Client: Which surface of the target does this binder cover?

Consultant: A patch of strands and loops on a SecDF P1 head subdomain domain-containing protein from Burkholderiales.

Client: The target sequence is: MIGLIAGFALTCSVAAHAETVRIPVQSAAVAHDDVTNQDFVDVKLTPEGQRNLAAFTRDRVGKMIHIRADDVMLTSPTVMSPIEGGALRLSPGVDGFGGMSAQQIAQRLSTGSTINVSDDK

The starting minibinder, 66 residues long, is: SEEEVREIIENFRKMGFRFLKRKTSKKGTVFLFFKSKDGKYYYYAKTPEGDAFDYEGHNAKAAVEQ

Predicted starting complex, target first:
């Protein structure tokens, strides 16, 4: 029945569906910060990526979102303000970025890449 | 901007966090530090280019205390 989503006719015992948005990336770079003494990944978005992320976050203040590259979970922040600028800083967790370094993530997020942002696990 | 910073702090407070302090890095990133109701430390980082987001960073407690 999923392939005919508009045809919700009958015995529908479906799980809730996550919303996911593609965020085209222009570039990414490692940035070191002296306040936390750790490396971050600063992502510059394309104009399309900027619009997509702004639309996705505008009504999700207070909600957790999940940021992935190539199906690898990078980080799961809570939206505290709509993200309407053309940049996104990825902060590492306790184990970094799912076992990858900031340098590896910045390499993976080259021109022509995308990140996927969802509101479900 | 300072208006955006105030809004972020207020949004954290509405979610039950307590604001601890603000630090600005040498490169101009503003860090806002919070403590959750269950005693965990968080920070929010805002860069000069605009938005970035937040965390539960494993270094948050150390950064607050230095």
């Amino acid at each position: 029945m999923i392939g005919l989503i508009a045809g919700f006719a009958l015995t529908c015992s479906v799980a809730a569906h996550a919303e996911t948005v593609r965020i085209p990336v222009q570039s990414a770079a490692v940035a070191h910060d002296d306040v936390t003494n750790q490396d971050f990944v600063d992502v510059k978005l394309t104009p399309e990526g900027q619009r997509n992320l702004a639309a996705f976050t505008r009504d999700r203040v207070g909600k957790m979102i999940h940021i992935r590259a190539d199906d690898v979970m990078l980080t799961s922040p809570t939206v505290m303000s709509p993200i309407e600028g053309g940049a996104l800083r990825l902060s590492p967790g306790v184990d970094g970025f799912g076992g990858m370094s900031a340098q590896q993530i910045a390499q993976r997020l080259s021109t022509g890449s995308t990140i996927n942002v969802s509101d479900d696990k | 901007s300072e208006e955006e910073v105030r809004e972020i702090i207020e949004n954290f407070r509405k979610m039950g966090f307590r604001f601890l302090k603000r630090k600005t890095s040498k490169k101009g990133t503003v860090f806002l530090f919070f403590k959750s109701k269950d005693g965990k430390y968080y920070y929010y980082a805002k860069t000069p280019e605009g938005d970035a987001f937040d965390y539960e960073g494993h270094n948050a407690k150390a950064a607050v205390e230095q």

Consultant: The binder's sheet lies against target V35, T36, F40, P77 and R89, while its first helix covers target M80. All structures and binding effects here are computed, so they are plausible estimates, not measurements.

Client: Would you expect S25H, F31L and Y55D together to loosen the binder's hold?

Consultant: Yes, the predicted hold loosens. Originally, binder S25 hydrogen-bonds to target D33, and the two rings cover target F40 and P77, among others. The mutant cannot be placed reliably, and no single replacement can be blamed.

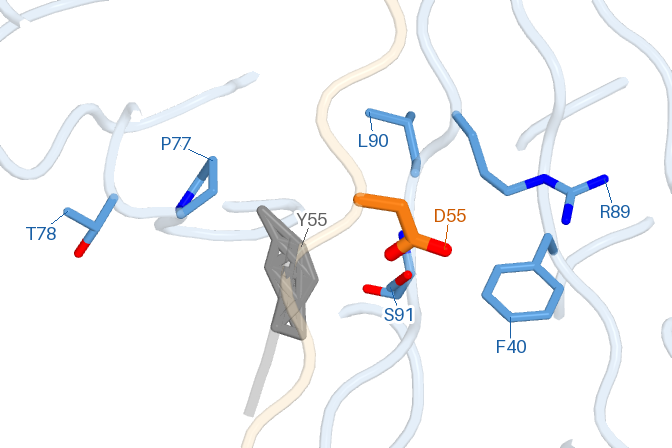
Y55D is overlaid on the earlier pose near target P77 and S91, with the old side chain gray, the new orange and target residues blue. Throughout, dashed lines are the polar contacts of just the one model drawn; some don't hold up in repeat predictions, and the text doesn't count them.

Client: Is K26R neutral for binding?

Consultant: Yes, it is predicted to be neutral. In this loop, arginine only grazes target D34, where lysine packs and makes a backbone hydrogen bond, so that contact seems dispensable. The starting sequence remains the working design.

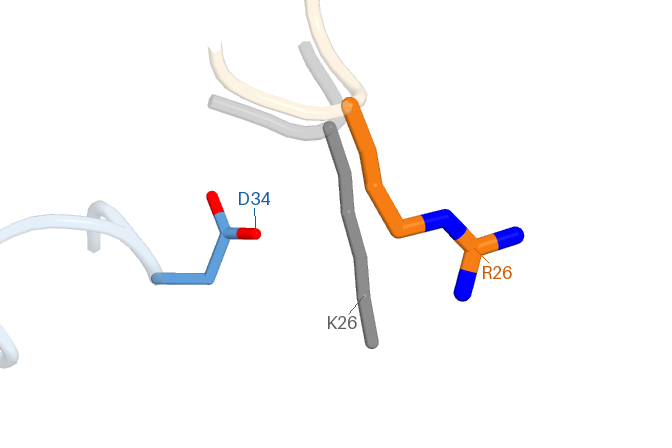
K26R is shown beside target D34.

Client: What effect does K27G have?

Consultant: None, as modelled. This loop lysine merely brushes target H32, so glycine gives up little. Binder D51 gains contact with target G85, without evident benefit.

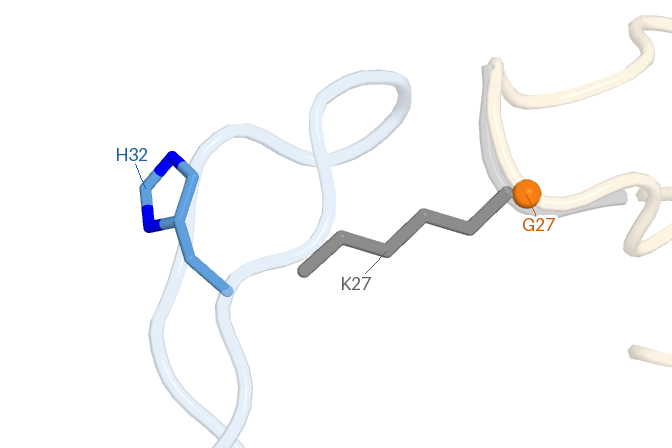
K27G is shown beside target H32.

Client: Does the S25N mutant bind worse than the working design?

Consultant: No, predicted binding is about the same. Asparagine, also small and polar, preserves the hydrogen bond from the binder's first strand to target D33, which may explain the tolerance.

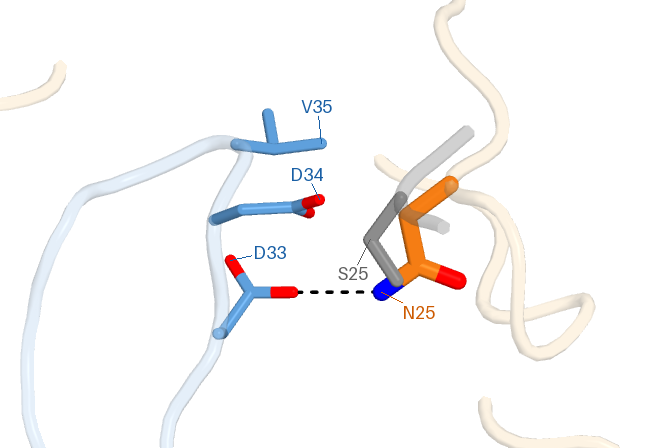
S25N appears with target D33, D34 and V35.

Client: Would S25Y, K26H and F33V be a step backward?

Consultant: Yes, computed binding worsens. The original residues meet target D33, D34 and V35 respectively. Disturbing all three may weaken the grip there, but the mutant's pose is too uncertain to tell.

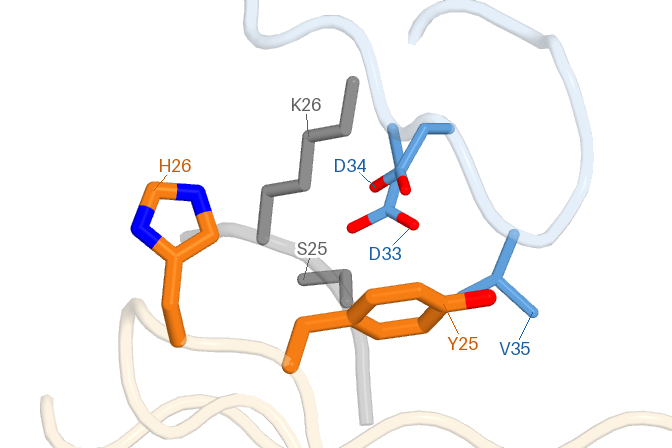
S25Y and K26H are overlaid on the earlier pose beside target D33, D34 and V35.

Client: Suppose E56D were present. Would the binder be poorer?

Consultant: No, it is expected to be about as good. This fourth-strand glutamate has no stable partner on the target, and aspartate only skims target Q38, P92 and G93.

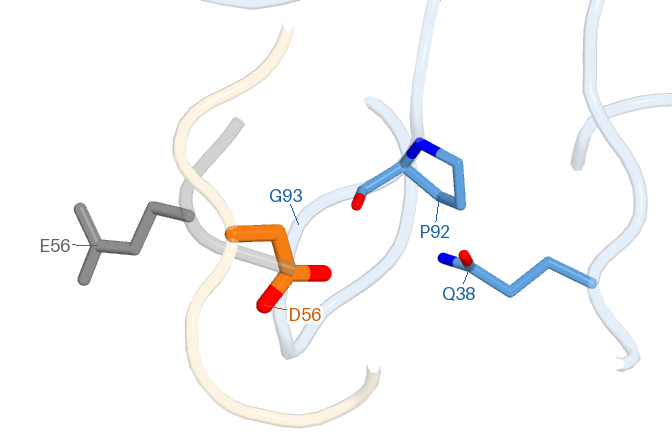
E56D appears with target Q38, P92 and G93.

Client: Would D51N, F53H and D54A loosen the hold?

Consultant: No, the modelled hold is unchanged. Along the fourth strand, binder N51 settles against target A87, while binder H53 and A54 add hydrogen bonds to the backbones of target R89 and T78 respectively. Binder F31 and Y43 lose target F40. Gains and costs may cancel, and the mutant is not kept.

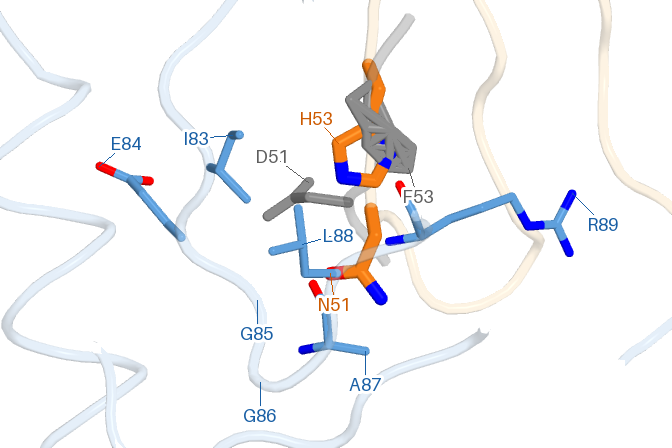
F53H and D51N appear near target A87, L88 and R89.

Client: Is M15F a neutral replacement?

Consultant: Yes, according to the prediction. This first-helix position stays hydrophobic and still covers target M80. Reaching target G62 as well brings no clear gain.

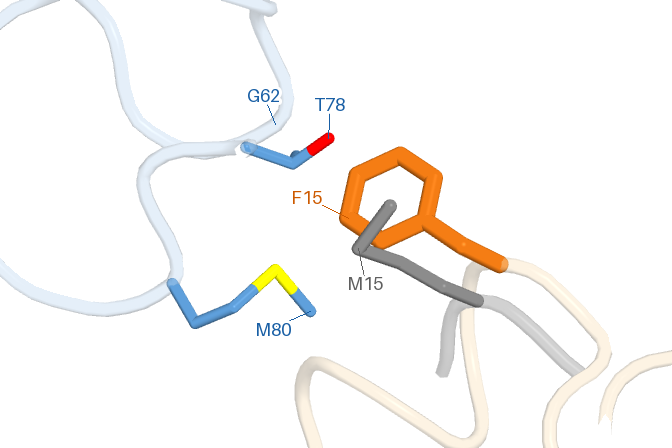
M15F is shown with target G62, T78 and M80.

Client: Give me a verdict on the effect of F12M, S25H and K26N.

Consultant: Decline, in predicted binding. Binder F12 normally rests on target M80, while binder S25 and K26 bond to target D33 and D34. No dependable pose emerges for the mutant. Each losing combination so far puts a ring at position 25, which is suggestive, but none isolates it.

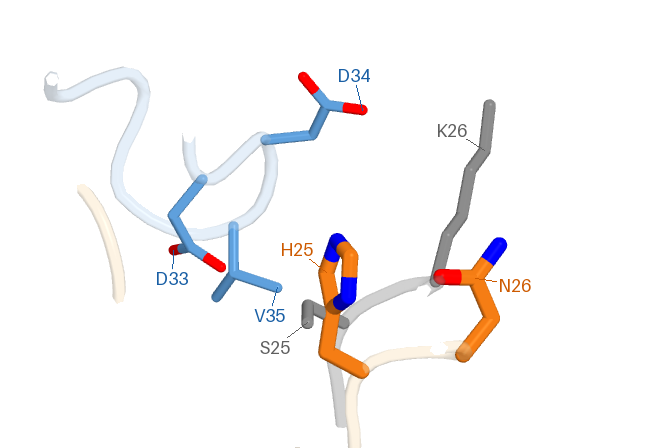
S25H and K26N appear with target D33, D34 and V35.

Client: Is the binder worse after Y43S than the working design is?

Consultant: No, it is computed to bind about the same. Serine gives up this third-strand tyrosine's packing against target T36 and F40 and its hydrogen bond to target Q38. The contacts do not explain why this is tolerated.

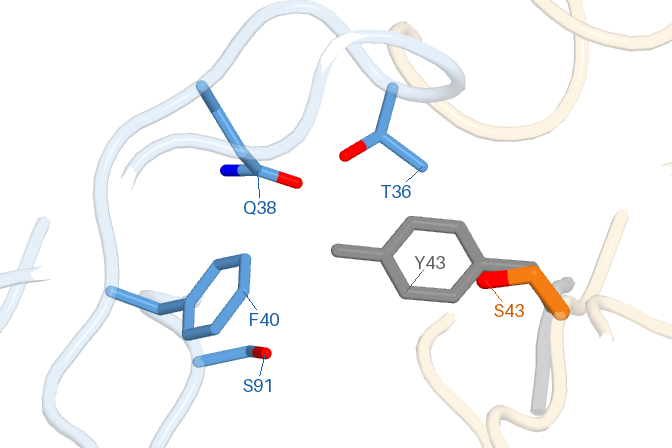
Y43S is shown with target T36, Q38 and F40.

Client: Would D54A alone be a step backward?

Consultant: No, it is a predicted step forward. Aspartate leans on target P77, whereas alanine lies against target M80 and pairs backbone to backbone with target T78. Nearby, binder A52 pairs likewise with target M80, and the backbone of binder G50 bonds to target S81. Some packing is lost, between binder M15 and target M80 and around target F40.

Removing a charge beside the greasy methionine probably lets the binder's fourth strand draw close enough to pair along that stretch. The same replacement brings no net gain alongside D51N and F53H, suggesting that one or both offset it. D54A joins the working design.

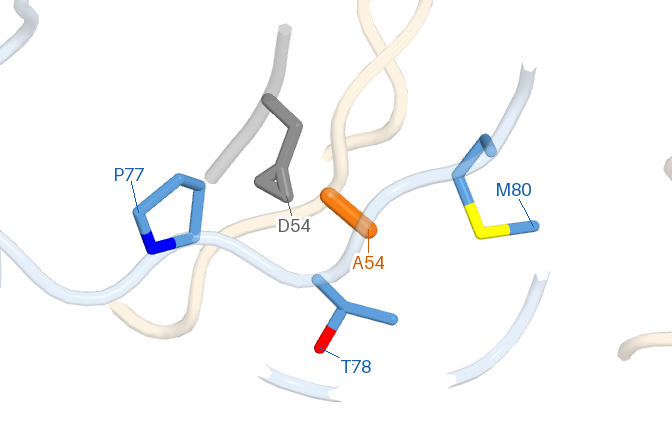
D54A appears with target P77, T78 and M80.

Client: Suppose T24V, A45F and Y55E were added. Would this become a poorer binder?

Consultant: No, a far better one is predicted. On the third strand, binder A45 has no stable target contact, but phenylalanine reaches target F40, R89 and S91, plausibly filling a gap. Glutamate at 55 keeps the tyrosine's contact with target P77 and adds hydrogen bonds to target T75 and S91, whose hydroxyls suit a carboxylate. Binder F31 also regains target F40.

Position 24 only grazes target V35 with either side chain, so the other two look more influential, though their shares cannot be separated. All three enter the working design.

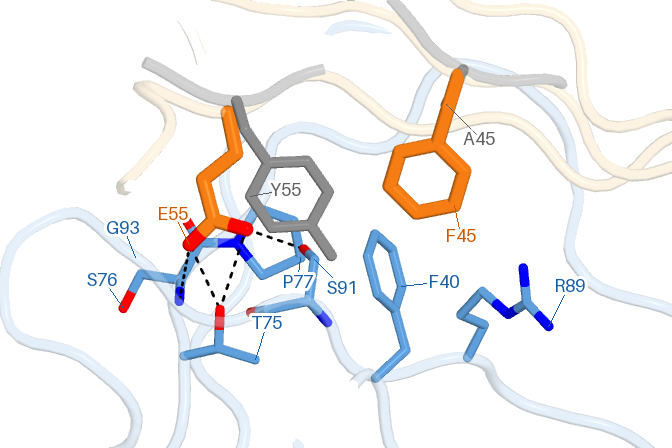
Y55E and A45F are shown with target F40, T75, P77, R89 and S91.

Client: Would you expect E55Q to loosen the hold?

Consultant: No, the computed hold is unchanged. Glutamine keeps the hydrogen bonds to target T75 and S91 and still lies on target P77. Hydrogen bonding therefore seems to matter more here than negative charge. The working design keeps glutamate.

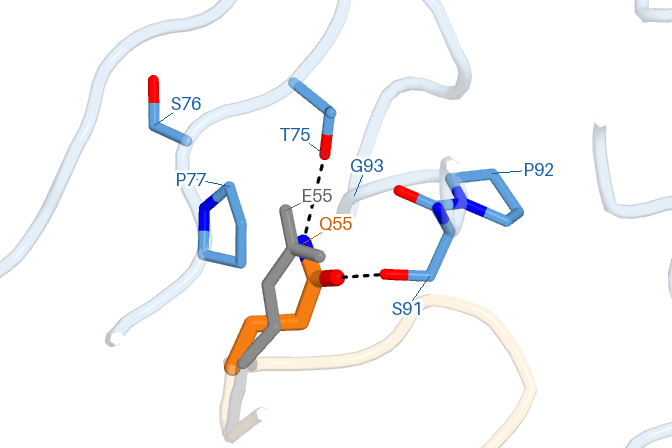
E55Q appears with target T75, P77 and S91.

Client: Is G50A neutral as far as binding goes?

Consultant: No, it is predicted to be highly detrimental. Glycine's backbone hydrogen bond to target S81 disappears, and alanine sits against target A87 and L88 instead. Binder A52 also loses its backbone pairing with target M80 and S81, and new contacts elsewhere do not compensate. Glycine may permit a backbone shape or close approach that even a methyl group prevents, and it stays.

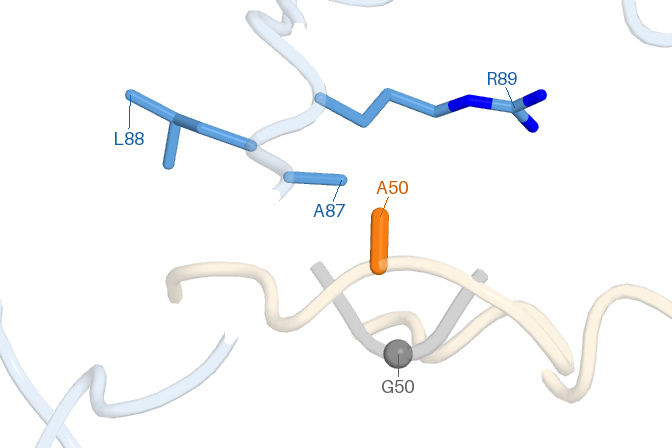
G50A is shown near target A87, L88 and R89, with the earlier binder overlaid on the new pose.

Client: Describe the consequence of F31Y, E55P and E56F.

Consultant: Decline, and a large one, as modelled. In the working design, binder F31 covers target D33, V35, T36 and F40, binder E55 bonds to target T75 and S91, and binder E56 touches target V94. Proline cannot make those side-chain bonds and tends to disrupt strands, so it is a reasonable suspect. But the mutant's placement is uncertain, and any of the three could contribute.

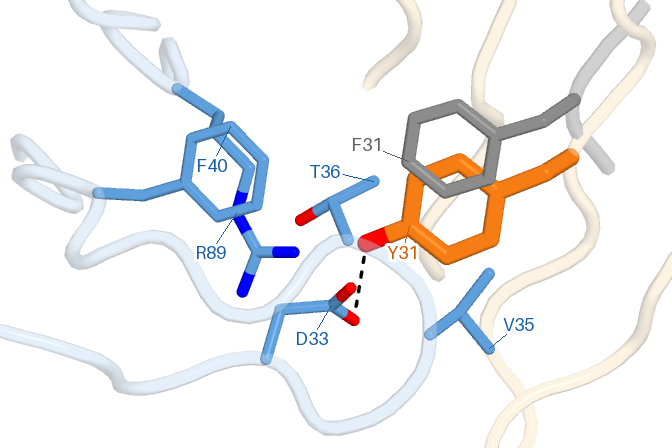
F31Y appears with target D33, V35, T36 and F40.

Client: With T29V, F31D and A63Y, does the mutant bind worse than the working design?

Consultant: Yes, it is expected to bind far worse. F31D trades the second strand's broadly packed ring for a negative charge near target D33, probably adding repulsion to lost packing. Binder K26 also lets go of target D34. Position 29 hardly reaches target R89 before or after, while binder Y63, in the second helix, leans on target V35. Aspartate is the likeliest cause, though it is not tested alone.

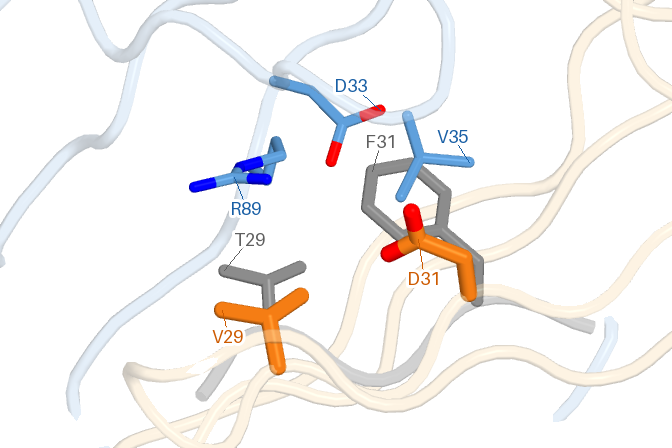
F31D and T29V appear near target D33, V35 and R89, with the earlier binder overlaid on the new pose.

Client: Which design comes out best overall?

Consultant: The one carrying T24V, A45F, D54A and Y55E. It is predicted to bind far better than the start, with a confidently modelled interface.

Its sequence is: SEEEVREIIENFRKMGFRFLKRKVSKKGTVFLFFKSKDGKYYYYFKTPEGDAFAEEGHNAKAAVEQ

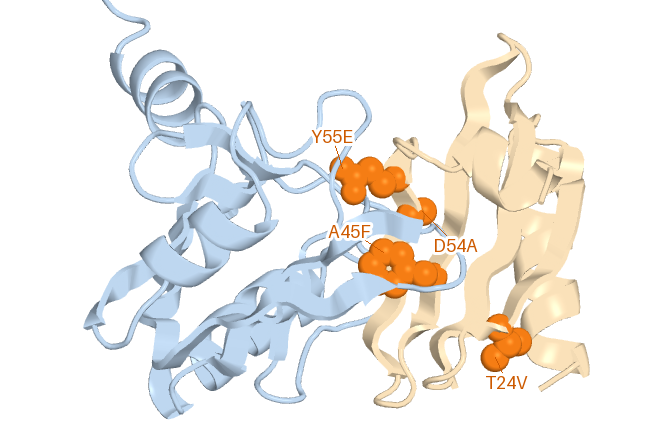
The whole final complex is shown with the target pale blue, the binder pale orange and the side chains that differ from the start as orange spheres.

Client: What does this target want from a binder?

Consultant: The predictions favor a strand that pairs with the backbone of target T78, M80 and S81, with glycine at binder position 50 and alanine at 54, flanking A52. They also favor phenylalanine at binder 45, against target F40 and R89, together with glutamate or glutamine at binder 55 to bond with target T75 and S91.

Around these, the best design retains binder F31 and F33 over target V35 and T36, and binder F12 over target M80, although those rings are only ever replaced in combinations. Binder positions 15, 26, 27, 43 and 56 tolerate the single replacements tried, and 25 accepts serine or asparagine.

The clearest things to avoid in the binder are even a small side chain at 50 and aspartate at 54. With less certainty, the predictions also disfavor a negative charge at 31, proline at 55 and a bulky ring at 25.